Design review of a minibinder against ribosomal protein uL6

The target was large ribosomal subunit protein uL6.

Target sequence: MKLEINQEINIPEGIEISKEAHLIKVRGPKGELSKRLAGPKIEIVADKNSVKIISKRASKREKKLIYTFKAHINNMVKGVTEPFVYKLKICPGHFPMNVSMEGDFFTIKNLFGEKTPRKLKIKPDVKVKIDGKDVYVEGIDKELTAQTAASIEKLTKVKNRDRRIFQDGIYIVSKAGKEIK

Starting binder sequence: GYNLELAREKADRIAREDDVEQTALFIIEDKNGEVVGAALTIHYFSGVIRIYRVHIVNGKAVLELAAEIHQ

A model of the two together, with the target as the first chain:
Amino acid sequence: MKLEINQEINIPEGIEISKEAHLIKVRGPKGELSKRLAGPKIEIVADKNSVKIISKRASKREKKLIYTFKAHINNMVKGVTEPFVYKLKICPGHFPMNVSMEGDFFTIKNLFGEKTPRKLKIKPDVKVKIDGKDVYVEGIDKELTAQTAASIEKLTKVKNRDRRIFQDGIYIVSKAGKEIK
Amino acid sequence: GYNLELAREKADRIAREDDVEQTALFIIEDKNGEVVGAALTIHYFSGVIRIYRVHIVNGKAVLELAAEIHQ
Repeated sequence: MKLEINQEINIPEGIEISKEAHLIKVRGPKGELSKRLAGPKIEIVADKNSVKIISKRASKREKKLIYTFKAHINNMVKGVTEPFVYKLKICPGHFPMNVSMEGDFFTIKNLFGEKTPRKLKIKPDVKVKIDGKDVYVEGIDKELTAQTAASIEKLTKVKNRDRRIFQDGIYIVSKAGKEIK
Repeated sequence: GYNLELAREKADRIAREDDVEQTALFIIEDKNGEVVGAALTIHYFSGVIRIYRVHIVNGKAVLELAAEIHQ
């Protein structure tokens, strides 16, 4: 059975959105994003106040794609307004680790008593803030911001140590403004 | 100050390339909220991601590659 689907996204004031063929562009105070969104039997209509995603005879395939496009456009609007933020927690153990930004490098000293610091080069599209035991990773590109947060967490990964005993590390505790349970 | 419109024009041209799926132009501000730079992320349909710092040199946007990710 095929149904008409019309999904609408309200565009906040101060956000510019446009469509050029299949290219959707969203501009806001923190930057701008462009993404190709195209599908058979799917029409996207952009106005200054809203975006509508329409299929007059949607199958299950078109329905899935419409909600995927809706998620992408919502993420673009959010990213250019209020960038995605991942919160990580510094969890101490036997060794008092030191965490800092040294130039473009996120640096961990004395993890598990190691003499050589562990370092990760932070990409220019991501901002990292260290506040006490909290680390904040933010950016307008959700995928890259998430990848950077995951890379920081993985930087504390160990070999040949029992994690049940040695729990030192940096762990993601909030994804894009949502707490992880 | 930093000429953001030149960075935007460069990002717009790149977004129209056939092999580009997505771009993100991130605005870099100082402590006073003043625009001092930009970064450009390009997602290719191949799965490659390139991240550039965008410089303005002699009235032109010049890209400095900062990272390349293969997925």

All structures and binding effects described here were predicted by computation, and none was measured in a laboratory.

Mutant 1 changed F to L at position 26, in the binder's first strand, where the aromatic ring had packed against the target's D125 and I140. The mutation was predicted to make binding much weaker, and the starting design remained the running best. No reliable pose emerged, so there were no new contacts to inspect. Leucine is also hydrophobic, but it may have been too small to cover the surface under the ring.

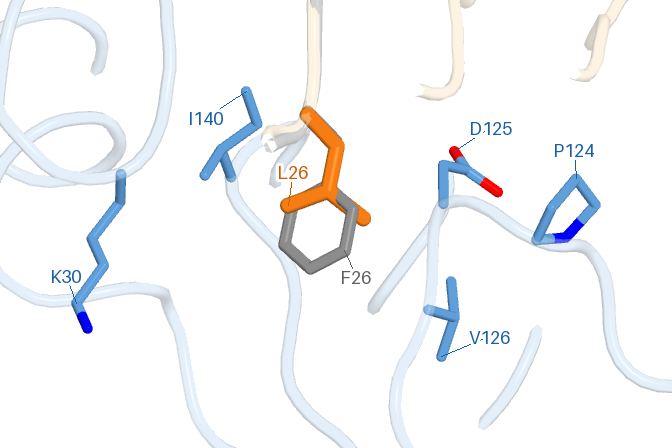
F to L at position 26, overlaid on the earlier pose near target D125, V126 and I140, with the old side chain gray, the new one orange and target residues blue. These views use one predicted model apiece and draw its polar contacts as dashes; some don't hold up in repeat predictions, and the text doesn't count them.

Mutant 2 changed E to H at position 29, further along that strand, where the glutamate had only grazed the target's P29. With histidine there, the complex was expected to be far less stable, and the mutation was dropped. The binder could not be placed with confidence. So slight an original contact did not explain the loss, although an acid may have been useful near the target's K30.

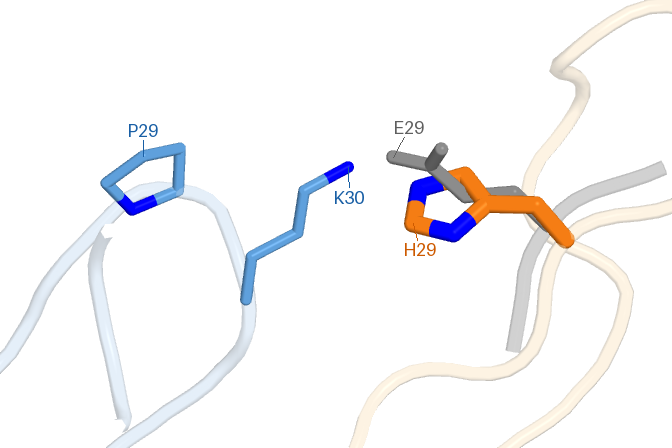
E to H at position 29, overlaid on the earlier pose beside target P29 and K30.

Mutant 3 changed E to D at position 21, also in the first strand. The glutamate had formed a salt bridge with the target's K35 and a backbone-to-backbone hydrogen bond with R36. My read of the prediction was a large loss in affinity, and the running best stood. Aspartate kept both interactions, but binder I27 lost its backbone hydrogen bond and packing with target K30. The shorter side chain may have shifted the strand enough to loosen its far end.

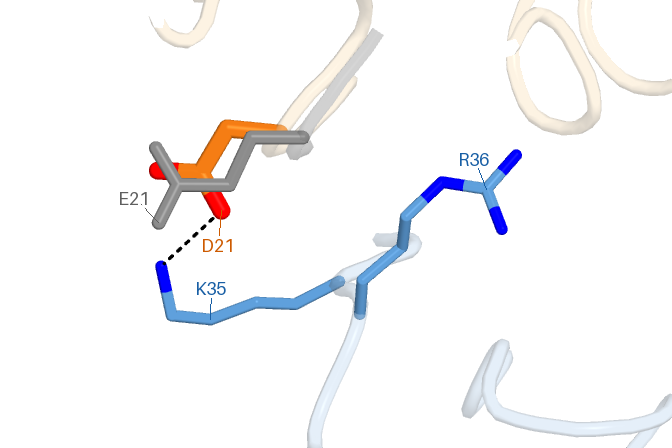
E to D at position 21, with target K35 and R36.

Mutant 4 changed H to R at position 43, in the second strand, where the histidine had been hydrogen-bonded to the target's D141. Arginine made predicted binding stronger, and this mutant became the running best. The new side chain formed salt bridges with both D141 and E143, while binder I51 lost its packing against target L144. A long, positively charged residue probably suited this acidic patch better than a short, mostly neutral one.

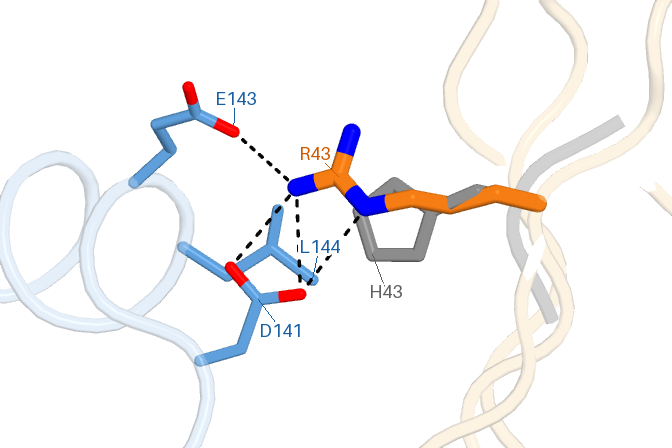
H to R at position 43, with target D141, E143 and L144.

Mutant 5 changed R to S at position 8, in the binder's first helix. The arginine had packed against the target's R27 and E32, forming a salt bridge with E32 while sitting close to the like charge of R27. Once the binder acquired serine, the modelled complex was much less stable, so arginine stayed. No dependable pose was found. The salt bridge and packing, both likely beyond serine's reach, had apparently outweighed any repulsion from R27.

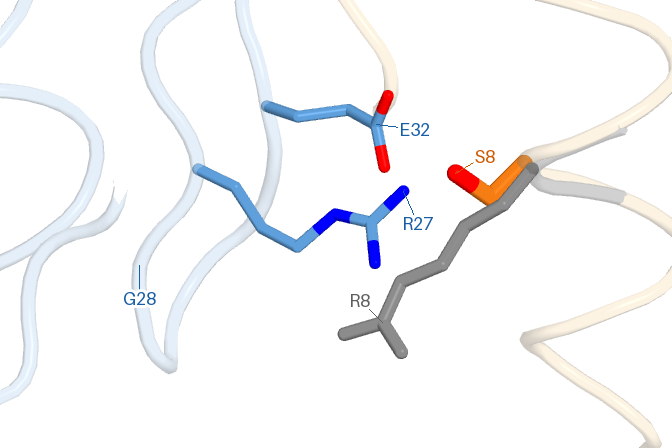
R to S at position 8, overlaid on the earlier pose near target R27, G28 and E32.

Mutant 6 changed Q to R at position 22, in the first strand, where the glutamine had both packed against and hydrogen-bonded to the target's K35. The computed result pointed to a steep loss in affinity, and the mutation was not kept. The binder's placement was again uncertain. A plausible cause was that a neutral partner for the lysine had been replaced by a bulkier residue carrying the same charge as K35.

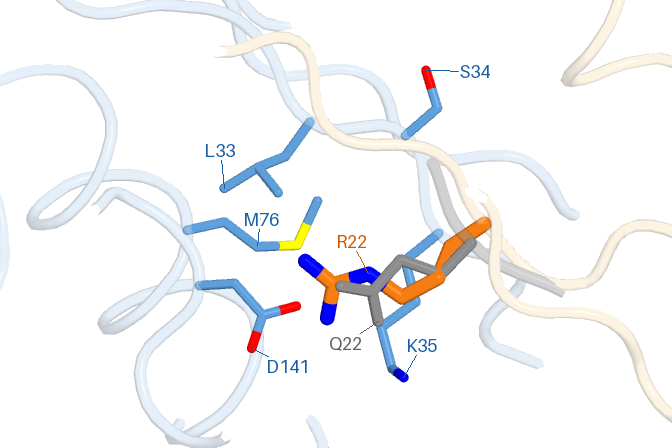
Q to R at position 22, overlaid on the earlier pose near target S34, K35 and D141.

Mutant 7 changed R to Q at position 43, where the running best had salt bridges to the target's D141 and E143. Glutamine was predicted to make binding far weaker, and R43 was retained. There was no trustworthy pose to examine. Losing the charge probably hurt, but the starting design had managed with histidine, so side-chain shape or hydrogen-bond geometry may also have mattered.

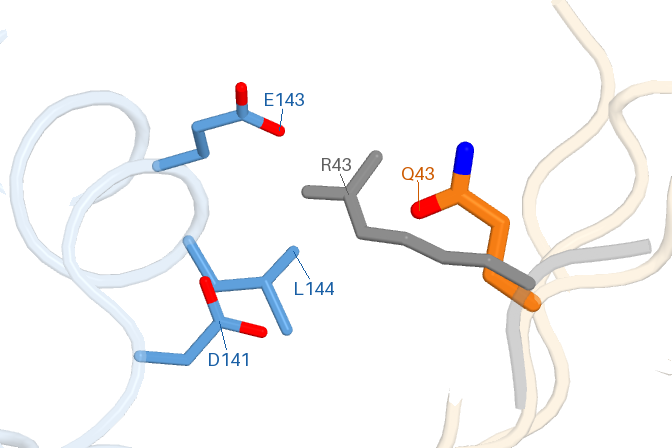
R to Q at position 43, with target D141, E143 and L144.

Mutant 8 changed I to Y at position 51, in the third strand, where the isoleucine had rested on the target loop formed by K123, P124 and D125. With tyrosine in place, the complex was expected to be more stable, and this mutant, carrying both R43 and Y51, became the running best. Tyrosine packed against the same residues. Elsewhere, binder T23 gained hydrogen bonds to target S34, and binder R16 gained packing against target E20. Binder R43 lost its salt bridge to D141, and binder I49 lost contact with target L144. The broad ring may have covered the proline-containing loop better, although the benefit could also have come from the wider rearrangement.

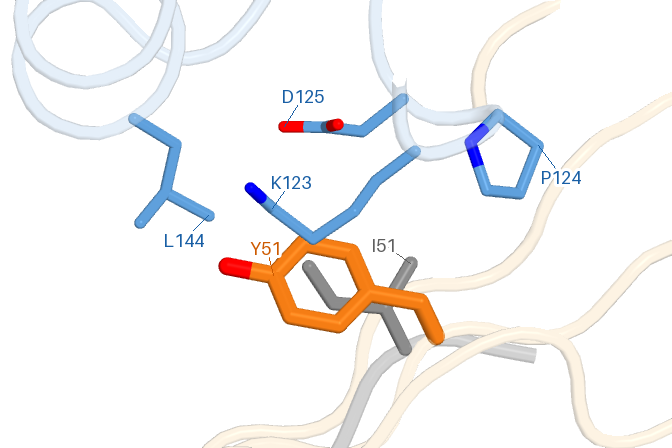
I to Y at position 51, with target K123, P124, D125 and L144.

Mutant 9 changed Y to D at position 51, replacing the ring that lay across the target's K123, P124 and D125. I read the prediction as a large drop in affinity, and tyrosine stayed. Aspartate still packed against K123 and P124, but put a negative charge near D125. Binder A24 and F26 lost packing against target I140 and V126, respectively, and binder T23 lost a hydrogen bond to S34. New contacts, including a hydrogen bond from binder T41 to D125, did not compensate. Charge repulsion and a smaller packing surface were the likely causes.

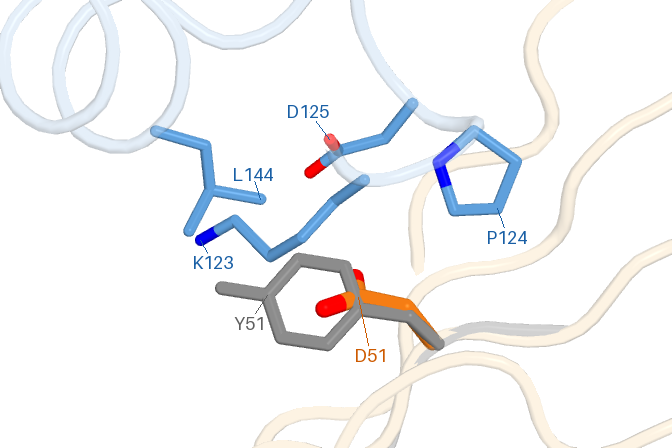
Y to D at position 51, with target K123, P124, D125 and L144.

Mutant 10 changed D to S at position 18, in the loop before the first strand, where the aspartate had made only marginal contact with the target's R36. The mutation left predicted binding about the same and was not carried forward. Serine was similarly peripheral, which suggested that the acid had contributed little despite the arginine nearby.

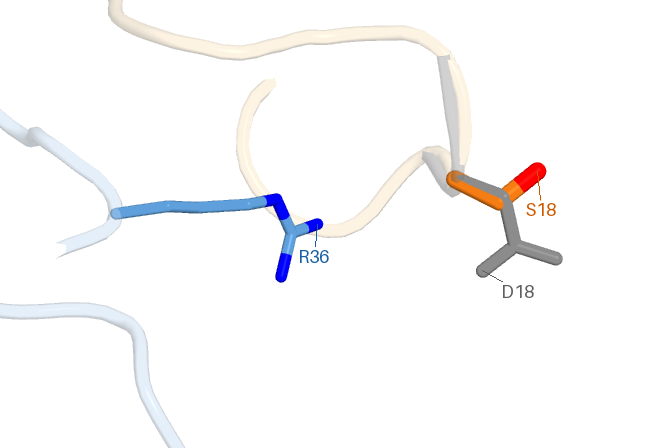
D to S at position 18, with target R36.

Mutant 11 changed R to Y at position 53, in the third strand. In the running best, this arginine had formed a salt bridge with the target's D104 and packed against P124. With the mutation, the computed complex was far less stable, and the running best was unchanged. Tyrosine kept the proline contact but could not replace the salt bridge. Binder T23 also lost hydrogen bonds to S34, and binder A24 lost its packing against I140. Packing alone seemed insufficient at a position facing an acid.

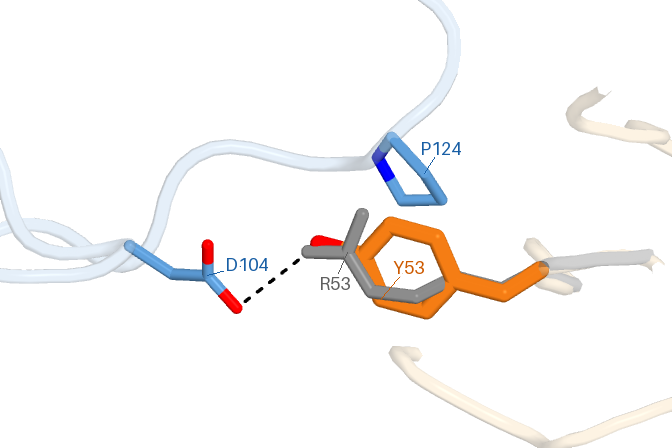
R to Y at position 53, with target D104 and P124.

Mutant 12 changed Y to E at position 51, where the tyrosine had packed along the target's K123, P124 and D125. My reading was a large predicted loss in affinity, and Y51 was kept. Glutamate packed against K123 and P124 and added a salt bridge to K123, but it also sat close to the like charge of D125. As with aspartate, binder T41 gained a hydrogen bond to D125, while binder F26 lost V126 and the bonding between binder T23 and S34 was reduced. This site appeared to prefer an uncharged packing surface, even when an acid could reach the lysine.

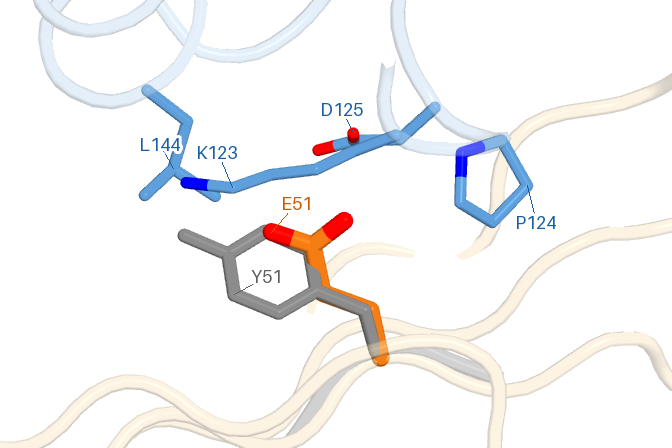
Y to E at position 51, with target K123, P124, D125 and L144.

Mutant 13 changed V to I at position 20, in the loop leading into the first strand, where the valine had made a backbone hydrogen bond to the target's R36. Isoleucine made no real difference to predicted binding, so valine stayed. The bond to R36 persisted, as might be expected for one that did not depend on this side chain. Binder T23 lost the hydrogen bonds to S34 that it had gained in mutant 8, suggesting that they were not essential on their own.

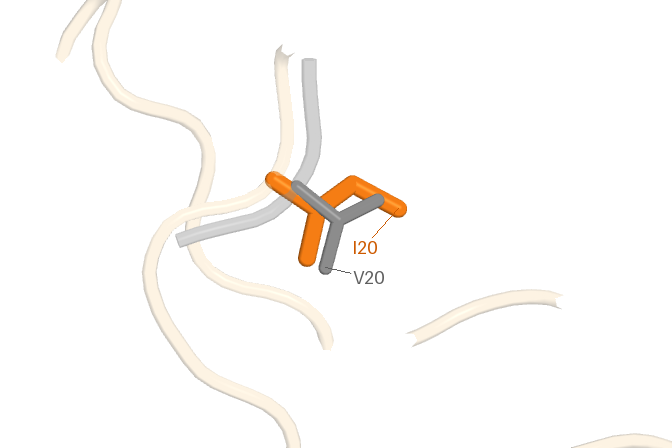
V to I at position 20, with no target residue close enough to be drawn.

Mutant 14 changed R to K at position 53, where the arginine had paired with the target's D104 and lain against P124. With lysine, the complex was expected to be about as stable as before, and the running best kept its arginine. Lysine preserved both the salt bridge and the packing. Taken with the tyrosine result, this suggested that the position needed a long, positive side chain, and that either residue could supply it.

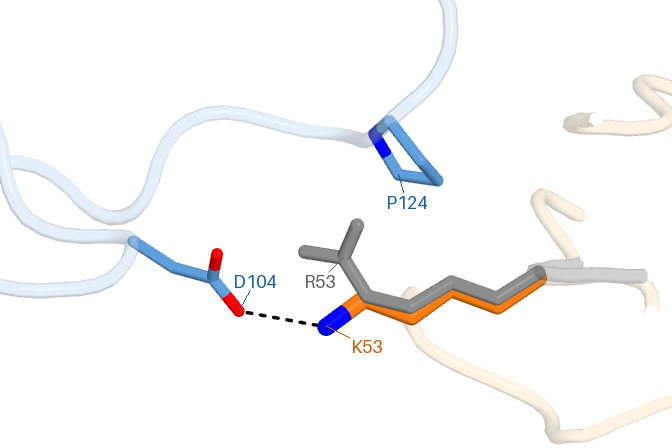
R to K at position 53, with target D104 and P124.

Mutant 15 changed T to N at position 23, in the first strand. The threonine had paired backbone to backbone with the target's S34 and made further hydrogen bonds to that residue. The prediction read as a large loss in affinity, and the mutation was discarded. Asparagine kept the backbone pairing and part of the additional bonding, but binder A24 lost its packing against I140, and binder F26 lost V126 and K127. Since mutant 13 had tolerated reduced bonding to S34, the lost packing seemed the likelier cause. Branched threonine favors a strand conformation more than asparagine does, and may have held these neighbors in position.

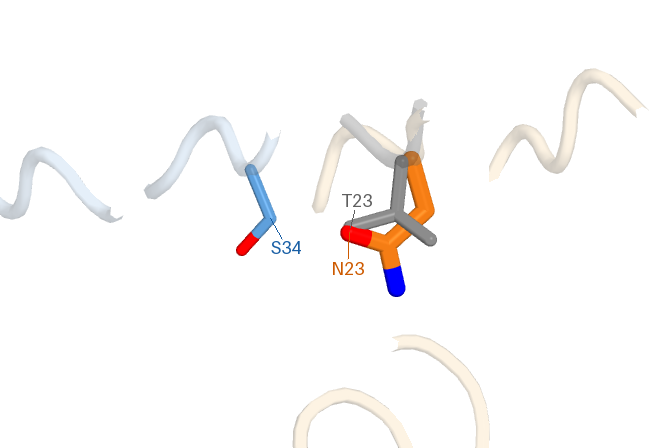
T to N at position 23, with target S34.

The best design overall was mutant 8, which carried H to R at position 43 and I to Y at position 51. It had a confidently modelled interface and was predicted to bind far better than the starting design.

Final binder sequence: GYNLELAREKADRIAREDDVEQTALFIIEDKNGEVVGAALTIRYFSGVIRYYRVHIVNGKAVLELAAEIHQ

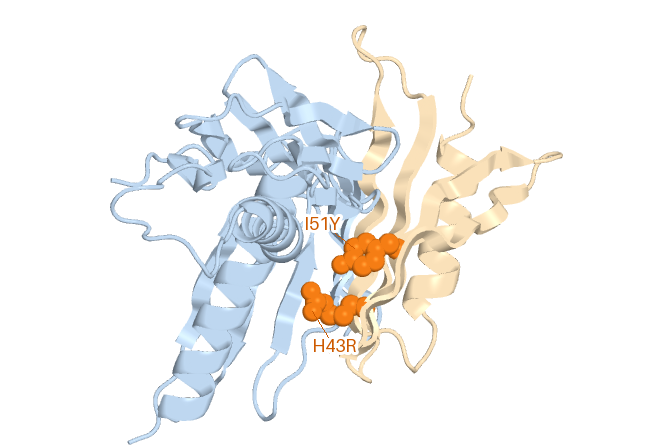
The whole final complex, with the target pale blue, the binder pale orange and the side chains that differ from the start shown as orange spheres.

The predictions favored a binder whose first strand paired with target residues K30 to R36 through the backbones of E21, T23, L25 and I27. Along that strand, they favored glutamate at 21, neutral glutamine at 22 beside K35, threonine at 23, and phenylalanine at 26 against D125, V126, K127 and I140. Glutamate was also preferred at 29, where it formed a salt bridge with K30 in the final model. Even conservative substitutions at 21, 23 and 26 carried large predicted costs, whereas loop positions 18 and 20 tolerated the changes tried.

Around the strand, the predictions favored long, positive side chains facing the target's acids: arginine at 8 for E32, arginine at 43 for the D141 and E143 patch, and arginine or lysine at 53 for D104. At 51 they favored an uncharged packing residue over K123, P124 and D125, with tyrosine the best of those tried. They argued against an acid at 51, a positive charge at 22, and removing the positive charge at 8, 43 or 53.